Scientist: A lone aspartate sits amid the largely nonpolar helix surface at this site on the SIS domain of KpsF, the arabinose 5-phosphate isomerase of Escherichia coli O6:H1.

The target sequence is VLNLIMNCKGHVILSGMGKSGHVGRKISATLASTGTPSFFIHPAEAFHGDLGMITPYDLLILISASGETDEILKLVPSLKNFGNRIIAITNNGNSTLAKNADAVLELHMANETCPNNLAPTTSTTLTMAIGDALAIAMIHQRKF

The starting 83-residue minibinder is DERVRIAAEAFEAGLLRLKREGLFPEAAPSLMRAIIQLFDDLSADDMREVFERAGEAIPLSPEDRREFRRSAREVLREYERRR

This is the structural model for those sequences.
Amino acid sequence: VLNLIMNCKGHVILSGMGKSGHVGRKISATLASTGTPSFFIHPAEAFHGDLGMITPYDLLILISASGETDEILKLVPSLKNFGNRIIAITNNGNSTLAKNADAVLELHMANETCPNNLAPTTSTTLTMAIGDALAIAMIHQRKF
Amino acid sequence: DERVRIAAEAFEAGLLRLKREGLFPEAAPSLMRAIIQLFDDLSADDMREVFERAGEAIPLSPEDRREFRRSAREVLREYERRR
Repeated sequence: VLNLIMNCKGHVILSGMGKSGHVGRKISATLASTGTPSFFIHPAEAFHGDLGMITPYDLLILISASGETDEILKLVPSLKNFGNRIIAITNNGNSTLAKNADAVLELHMANETCPNNLAPTTSTTLTMAIGDALAIAMIHQRKF
Repeated sequence: DERVRIAAEAFEAGLLRLKREGLFPEAAPSLMRAIIQLFDDLSADDMREVFERAGEAIPLSPEDRREFRRSAREVLREYERRR
């Protein structure tokens, strides 16, 4: 996964719906603030002009816990047609999103008890932690 | 090894977030598995060193450190078996 991000010649573009969108915006801001060109595209608004901001050199990181989020899946055909590489961040490595991505970062949640009735906060926090890790890794890779 | 050092610092940053959000040690194994996927060019021995360095860098209670080490052994055993 990291090698795809390091080889990106353009922007690292994050996208996601709802809470995944919130996380995606935070990750893109962290990357940009630490020297990795990055921005966020809201998937529901992409077809209103935001797809024009994407160049063939950009890398897409698509966040979907289920890997079946319709608005995210609607982006995939256009991105593949443009030749963009896709990284999926998902809880389900067998999902539609994961099967169509060039690389998958599968979140292996230890979901053995009932604490999950309060929403998937653990999943979003784990994804934020991964974003922090990625930002640090990219800082070191940019050093001479 | 520089890649091991980079991975350890990246893992430390993620662990600190988990601690701040009250998800340590519950989410640590999940982050370990994510780090393996992120740095997929490291050997199991290299990844063991990554986990050890990051764990020593973070202040943990004796109970949490014991659980962290147990989780690391489990995750690394999984990684070695799948190779």

Colleague: Every structure and binding effect here is a computed prediction, not an experimental finding. The binder's first helix lies along the target from T125 to H140, with binder R17 meeting that aspartate, D132. Its second helix runs past target L105 and E106 toward V1 and L2.

Scientist: What do E9D, E12A, P29R and D46E do?

Colleague: Predicted binding is about the same, so the start remains the current lead. The shorter D9 keeps the hydrogen bond to target H140, and the other edited positions have no lasting target contact before or after.

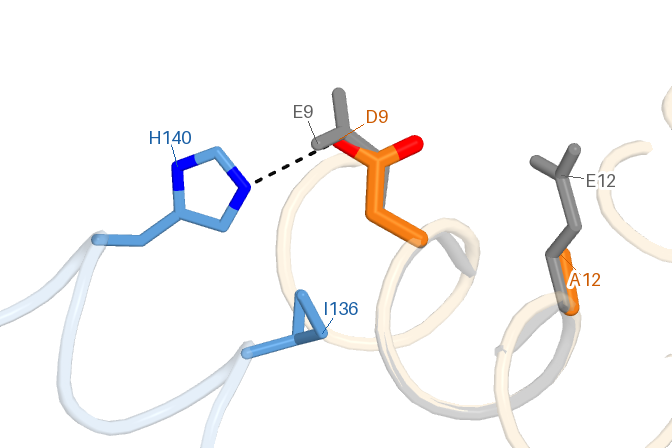
E9D and E12A near target I136 and H140, with old side chains gray, new ones orange and target residues blue. These views use one predicted model apiece and draw its polar contacts as dashes; the text follows the consensus of the predictions, so the two can differ.

Scientist: And E9A, A34V, Q37T and D40R?

Colleague: Computed binding probably goes down. The edits at 9, 37 and 40 remove hydrogen bonds to target H140 and the backbones of E106 and V1, while V34 meets target I130 just as alanine does. Losing those polar links may be the cost.

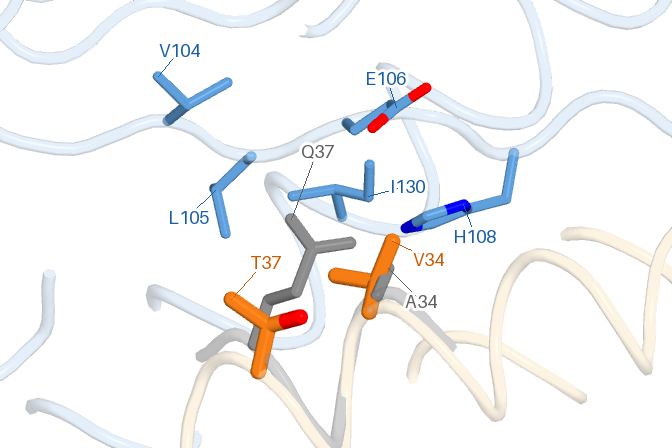
Q37T and A34V with target L105, E106 and I130.

Scientist: How about R3M, E9D, R17H and D40P?

Colleague: This candidate's predicted binding is weaker. Histidine, shorter than arginine and mostly neutral, replaces the salt bridge to target D132 with a hydrogen bond, and P40 loses the bond to target V1. Either could contribute.

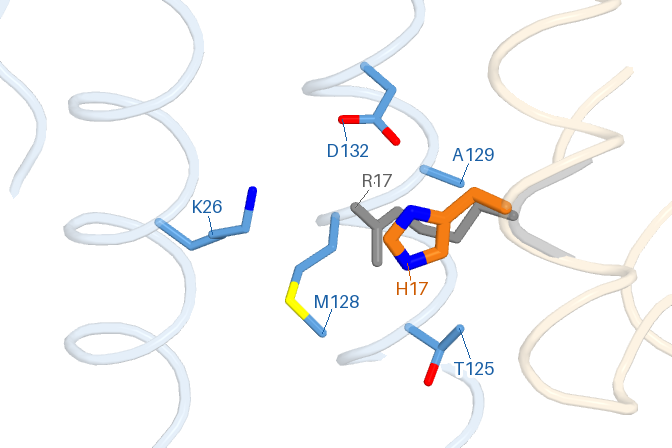
R17H with target M128, A129 and D132.

Scientist: What comes of I6M, G14A, L23E and A27L?

Colleague: Predicted binding is stronger, and this becomes the current lead. L27 reaches target T122 and T125, which alanine does not, while E23 keeps T125 but gives up T122. A14 rests on target A129, which glycine only grazes, and binder M6 retains target A137 and H140. Better filling of the interface is plausible, though no edit is isolated.

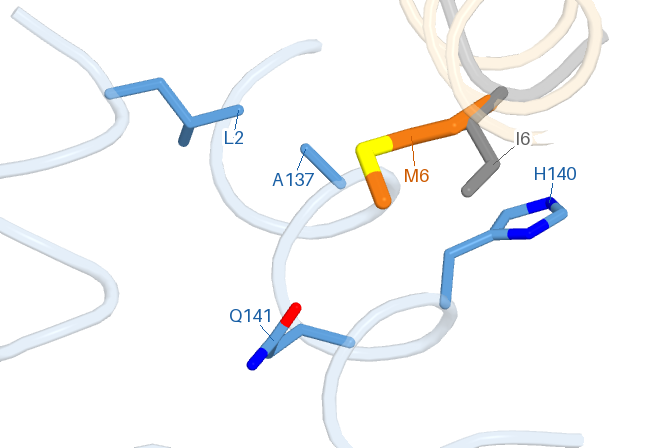
I6M with target A137, H140 and Q141.

Scientist: And E2R, E9D, A10S and R83H?

Colleague: Computed binding goes up slightly, so these edits join the current lead. R2 lies against target F144, whereas glutamate only brushes H140. S10 stays small but adds hydrogen bonds to the target backbone at A133 and A137. D9 keeps its contacts and H83 has none that last, so R2 and S10 seem the likelier contributors.

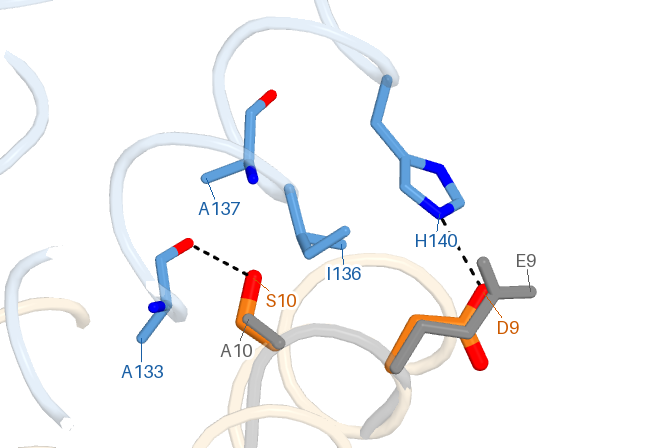
A10S and E9D with target A133, I136, A137 and H140.

Scientist: What about D9S, A13F, R20N and A34L?

Colleague: Predicted binding hardly changes, and the current lead stays. L34 extends from target I130 to L105, L107 and L126, and F13 meets target I136. However, binder R2 leaves target F144 and binder S30 loses its bond to target H108, so gains and losses may cancel.

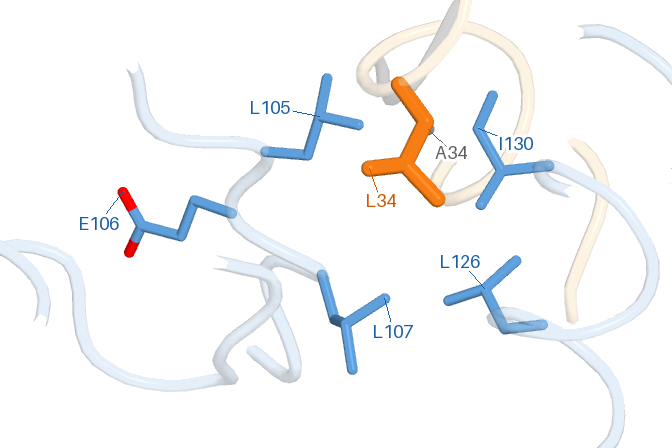
A34L with target L105, L107, L126 and I130.

Scientist: How do R5L, M6I, L27N and D40P fare?

Colleague: Computed binding goes down. Polar N27 gives up leucine's packing against target T122 and T125. P40 loses the bond to target V1, and binder L38 lets go of target L2. Since I6 keeps methionine's contacts, those losses are the more likely cause.

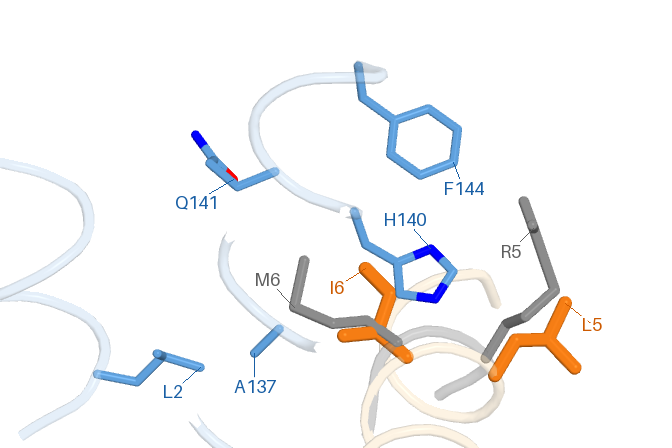
M6I and R5L with target A137, H140 and F144.

Scientist: And R5L, S10A, S30P and D41E?

Colleague: Predicted binding stays roughly level, so none is kept. A10 and P30 drop their predecessors' hydrogen bonds to the target backbone, and links to target V1 and L2 also disappear. The contacts do not explain why this costs so little.

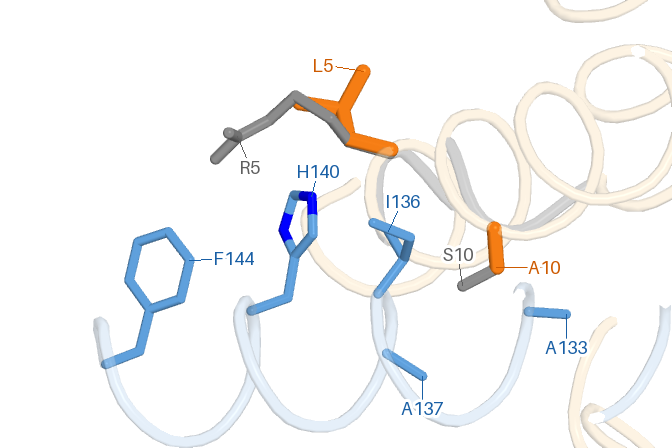
S10A and R5L with target A133, I136, A137 and H140.

Scientist: What happens with M6N, D9H, E23Q and L38F?

Colleague: Weaker binding is predicted. F38 adds target I5 and A137, and H9 adds target I136, so more contact need not mean a better fit. N6 trades target A137 for F144, and its polar amide may suit this patch poorly.

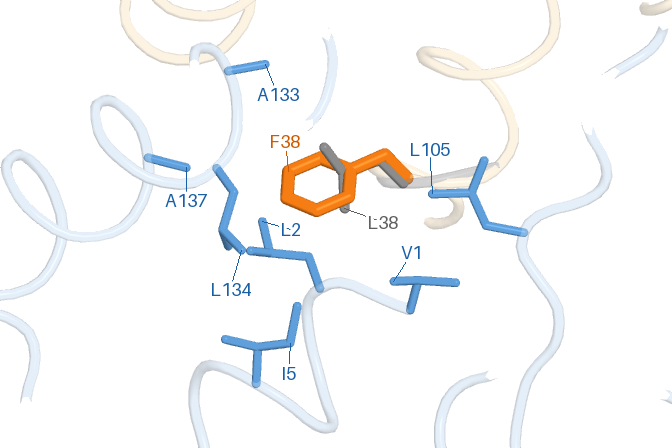
L38F with target V1, L2, I5, L134 and A137.

Scientist: And E23L alone?

Colleague: Computed binding is essentially unchanged, and E23 stays. Both side chains lean on target T125, suggesting that this loop contact does not depend on charge.

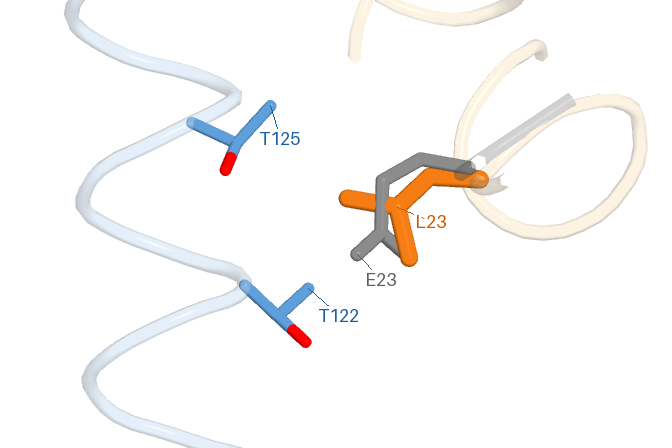
E23L with target T122 and T125.

Scientist: What about R2D, A14I, R17E and Q37Y?

Colleague: Predicted binding is far weaker. The candidate cannot be placed reliably, so its contacts are unknown. In the current lead's arrangement, E17 would face the like charge of target D132, and I14 could crowd target A129. The old contacts with target F144, L105 and E106 are also at risk.

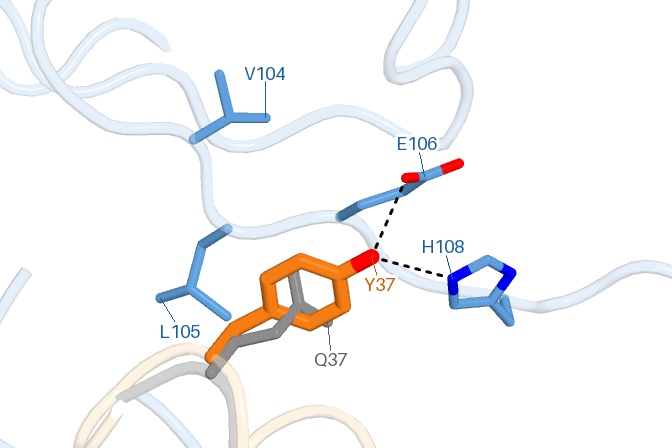
Q37Y with target V104, L105, E106 and H108.

Scientist: What does M6N do by itself?

Colleague: Computed binding goes down. Asparagine still touches target A137 and H140, but binder R2 leaves target F144 and sits near the like-charged K143. The patch seems to prefer a larger, nonpolar side chain.

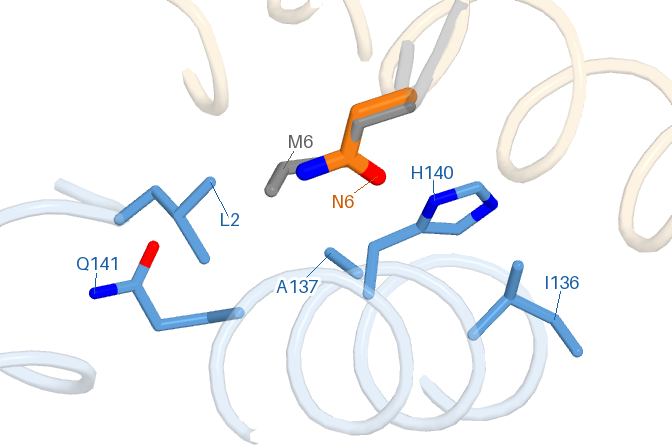
M6N with target I136, A137 and H140.

Scientist: And A34L by itself?

Colleague: Predicted binding is slightly stronger, making this the current lead. Where alanine touches target I130, leucine nestles among target L105, L107 and L126. Covering that hydrophobic cluster probably helps, and the accompanying edits may mask the benefit in the earlier candidate.

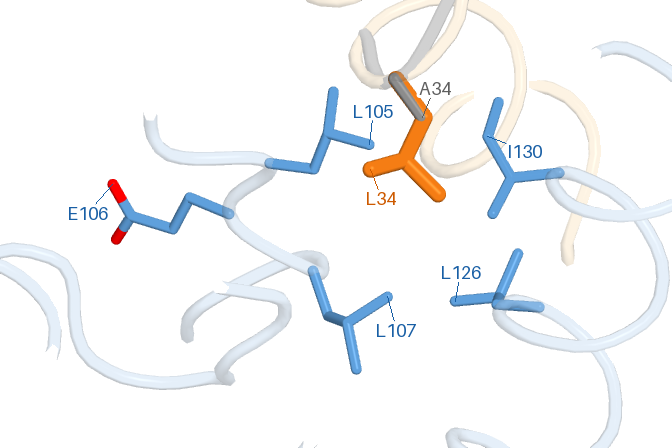
A34L with target L105, L107, L126 and I130.

Scientist: How does A14V fare?

Colleague: Computed binding goes down sharply. Valine touches target A133 as well as A129, but binder R17 loses its packing against target M128 and D132, and binder S10 loses its bond to target A137. The branched side chain probably wedges apart closely fitted helices.

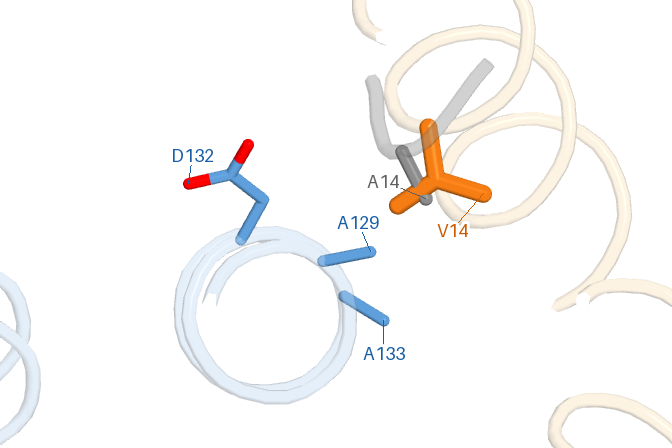
A14V with target A129, D132 and A133.

Scientist: And S30P?

Colleague: There is little change in predicted binding, so serine stays. Proline keeps target L126 and adds M109. Its ring may be tolerated because it sits early in the binder's second helix.

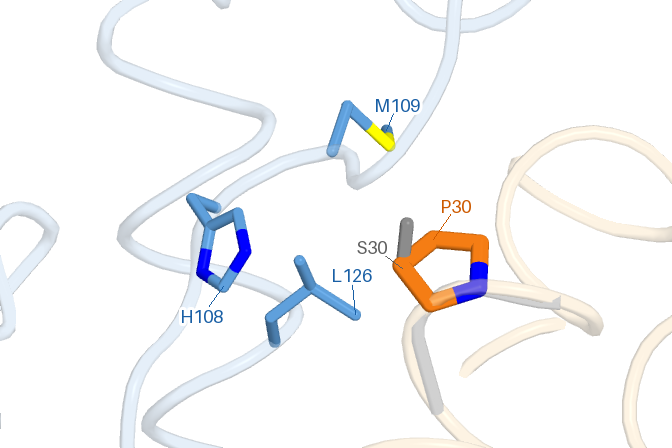
S30P with target H108, M109 and L126.

Scientist: What comes of D9T, L31W, L34R and Q37I?

Colleague: Far weaker binding is predicted, with no dependable arrangement of the complex. R34 would put charge in the target's leucine cluster, I37 has no side-chain amide to bond with target E106, and W31 adds bulk near target L126. Any of these could be responsible.

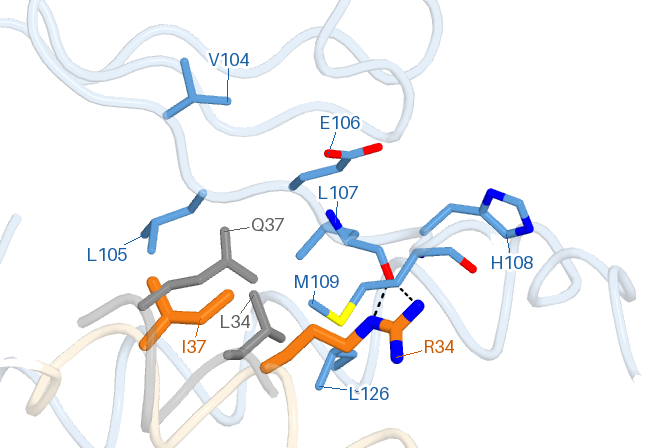
L34R and Q37I with target L105, E106, L107 and L126.

Scientist: And R2I?

Colleague: Computed binding goes down. Isoleucine loses arginine's contact with target F144 and finds no lasting replacement. Arginine's reach, and perhaps its charge beside an aromatic ring, may explain the difference.

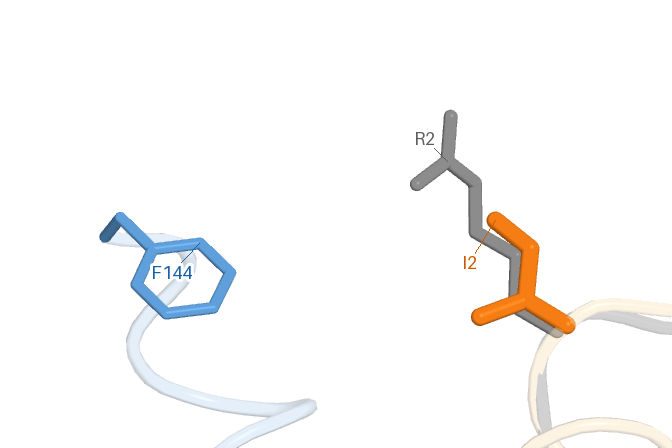
R2I with target F144.

Scientist: Which candidate comes out best overall?

Colleague: The one carrying E2R, I6M, E9D, A10S, G14A, L23E, A27L, A34L and R83H. Its predicted binding is far stronger than the start's, and its interface is modelled with confidence.

Its sequence is DRRVRMAADSFEAALLRLKREGEFPELAPSLMRLIIQLFDDLSADDMREVFERAGEAIPLSPEDRREFRRSAREVLREYERRH

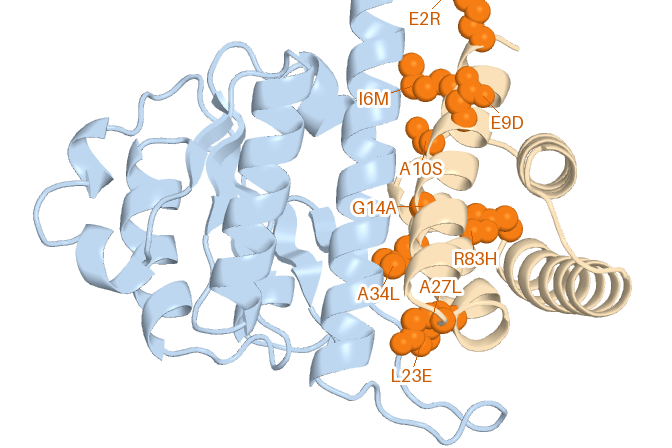
The final complex, with the target pale blue, the binder pale orange and side chains that differ from the start as orange spheres.

Scientist: So what does this target want from a binder?

Colleague: On the binder's first helix, the predictions favor arginine at 17 for target D132, arginine at 2 for target F144, and a nonpolar residue such as methionine at 6 against target A137 and H140. Small residues fit where the helices meet: alanine at 14, and serine or alanine at 10.

On the second helix, they favor leucine at 27 against target T122 and T125, and at 34 in the target's leucine cluster. Binder Q37, L38 and D40 supply hydrogen bonds to the target backbone. The evidence for 10, 17, 27, 37, 38 and 40 comes only from combined edits, so it is less certain. Positions 23 and 30 allow some variety.

The predictions argue against branching at 14, asparagine at 6 and isoleucine at 2, and more tentatively against adding charge at 34 or removing the positive charge at 17.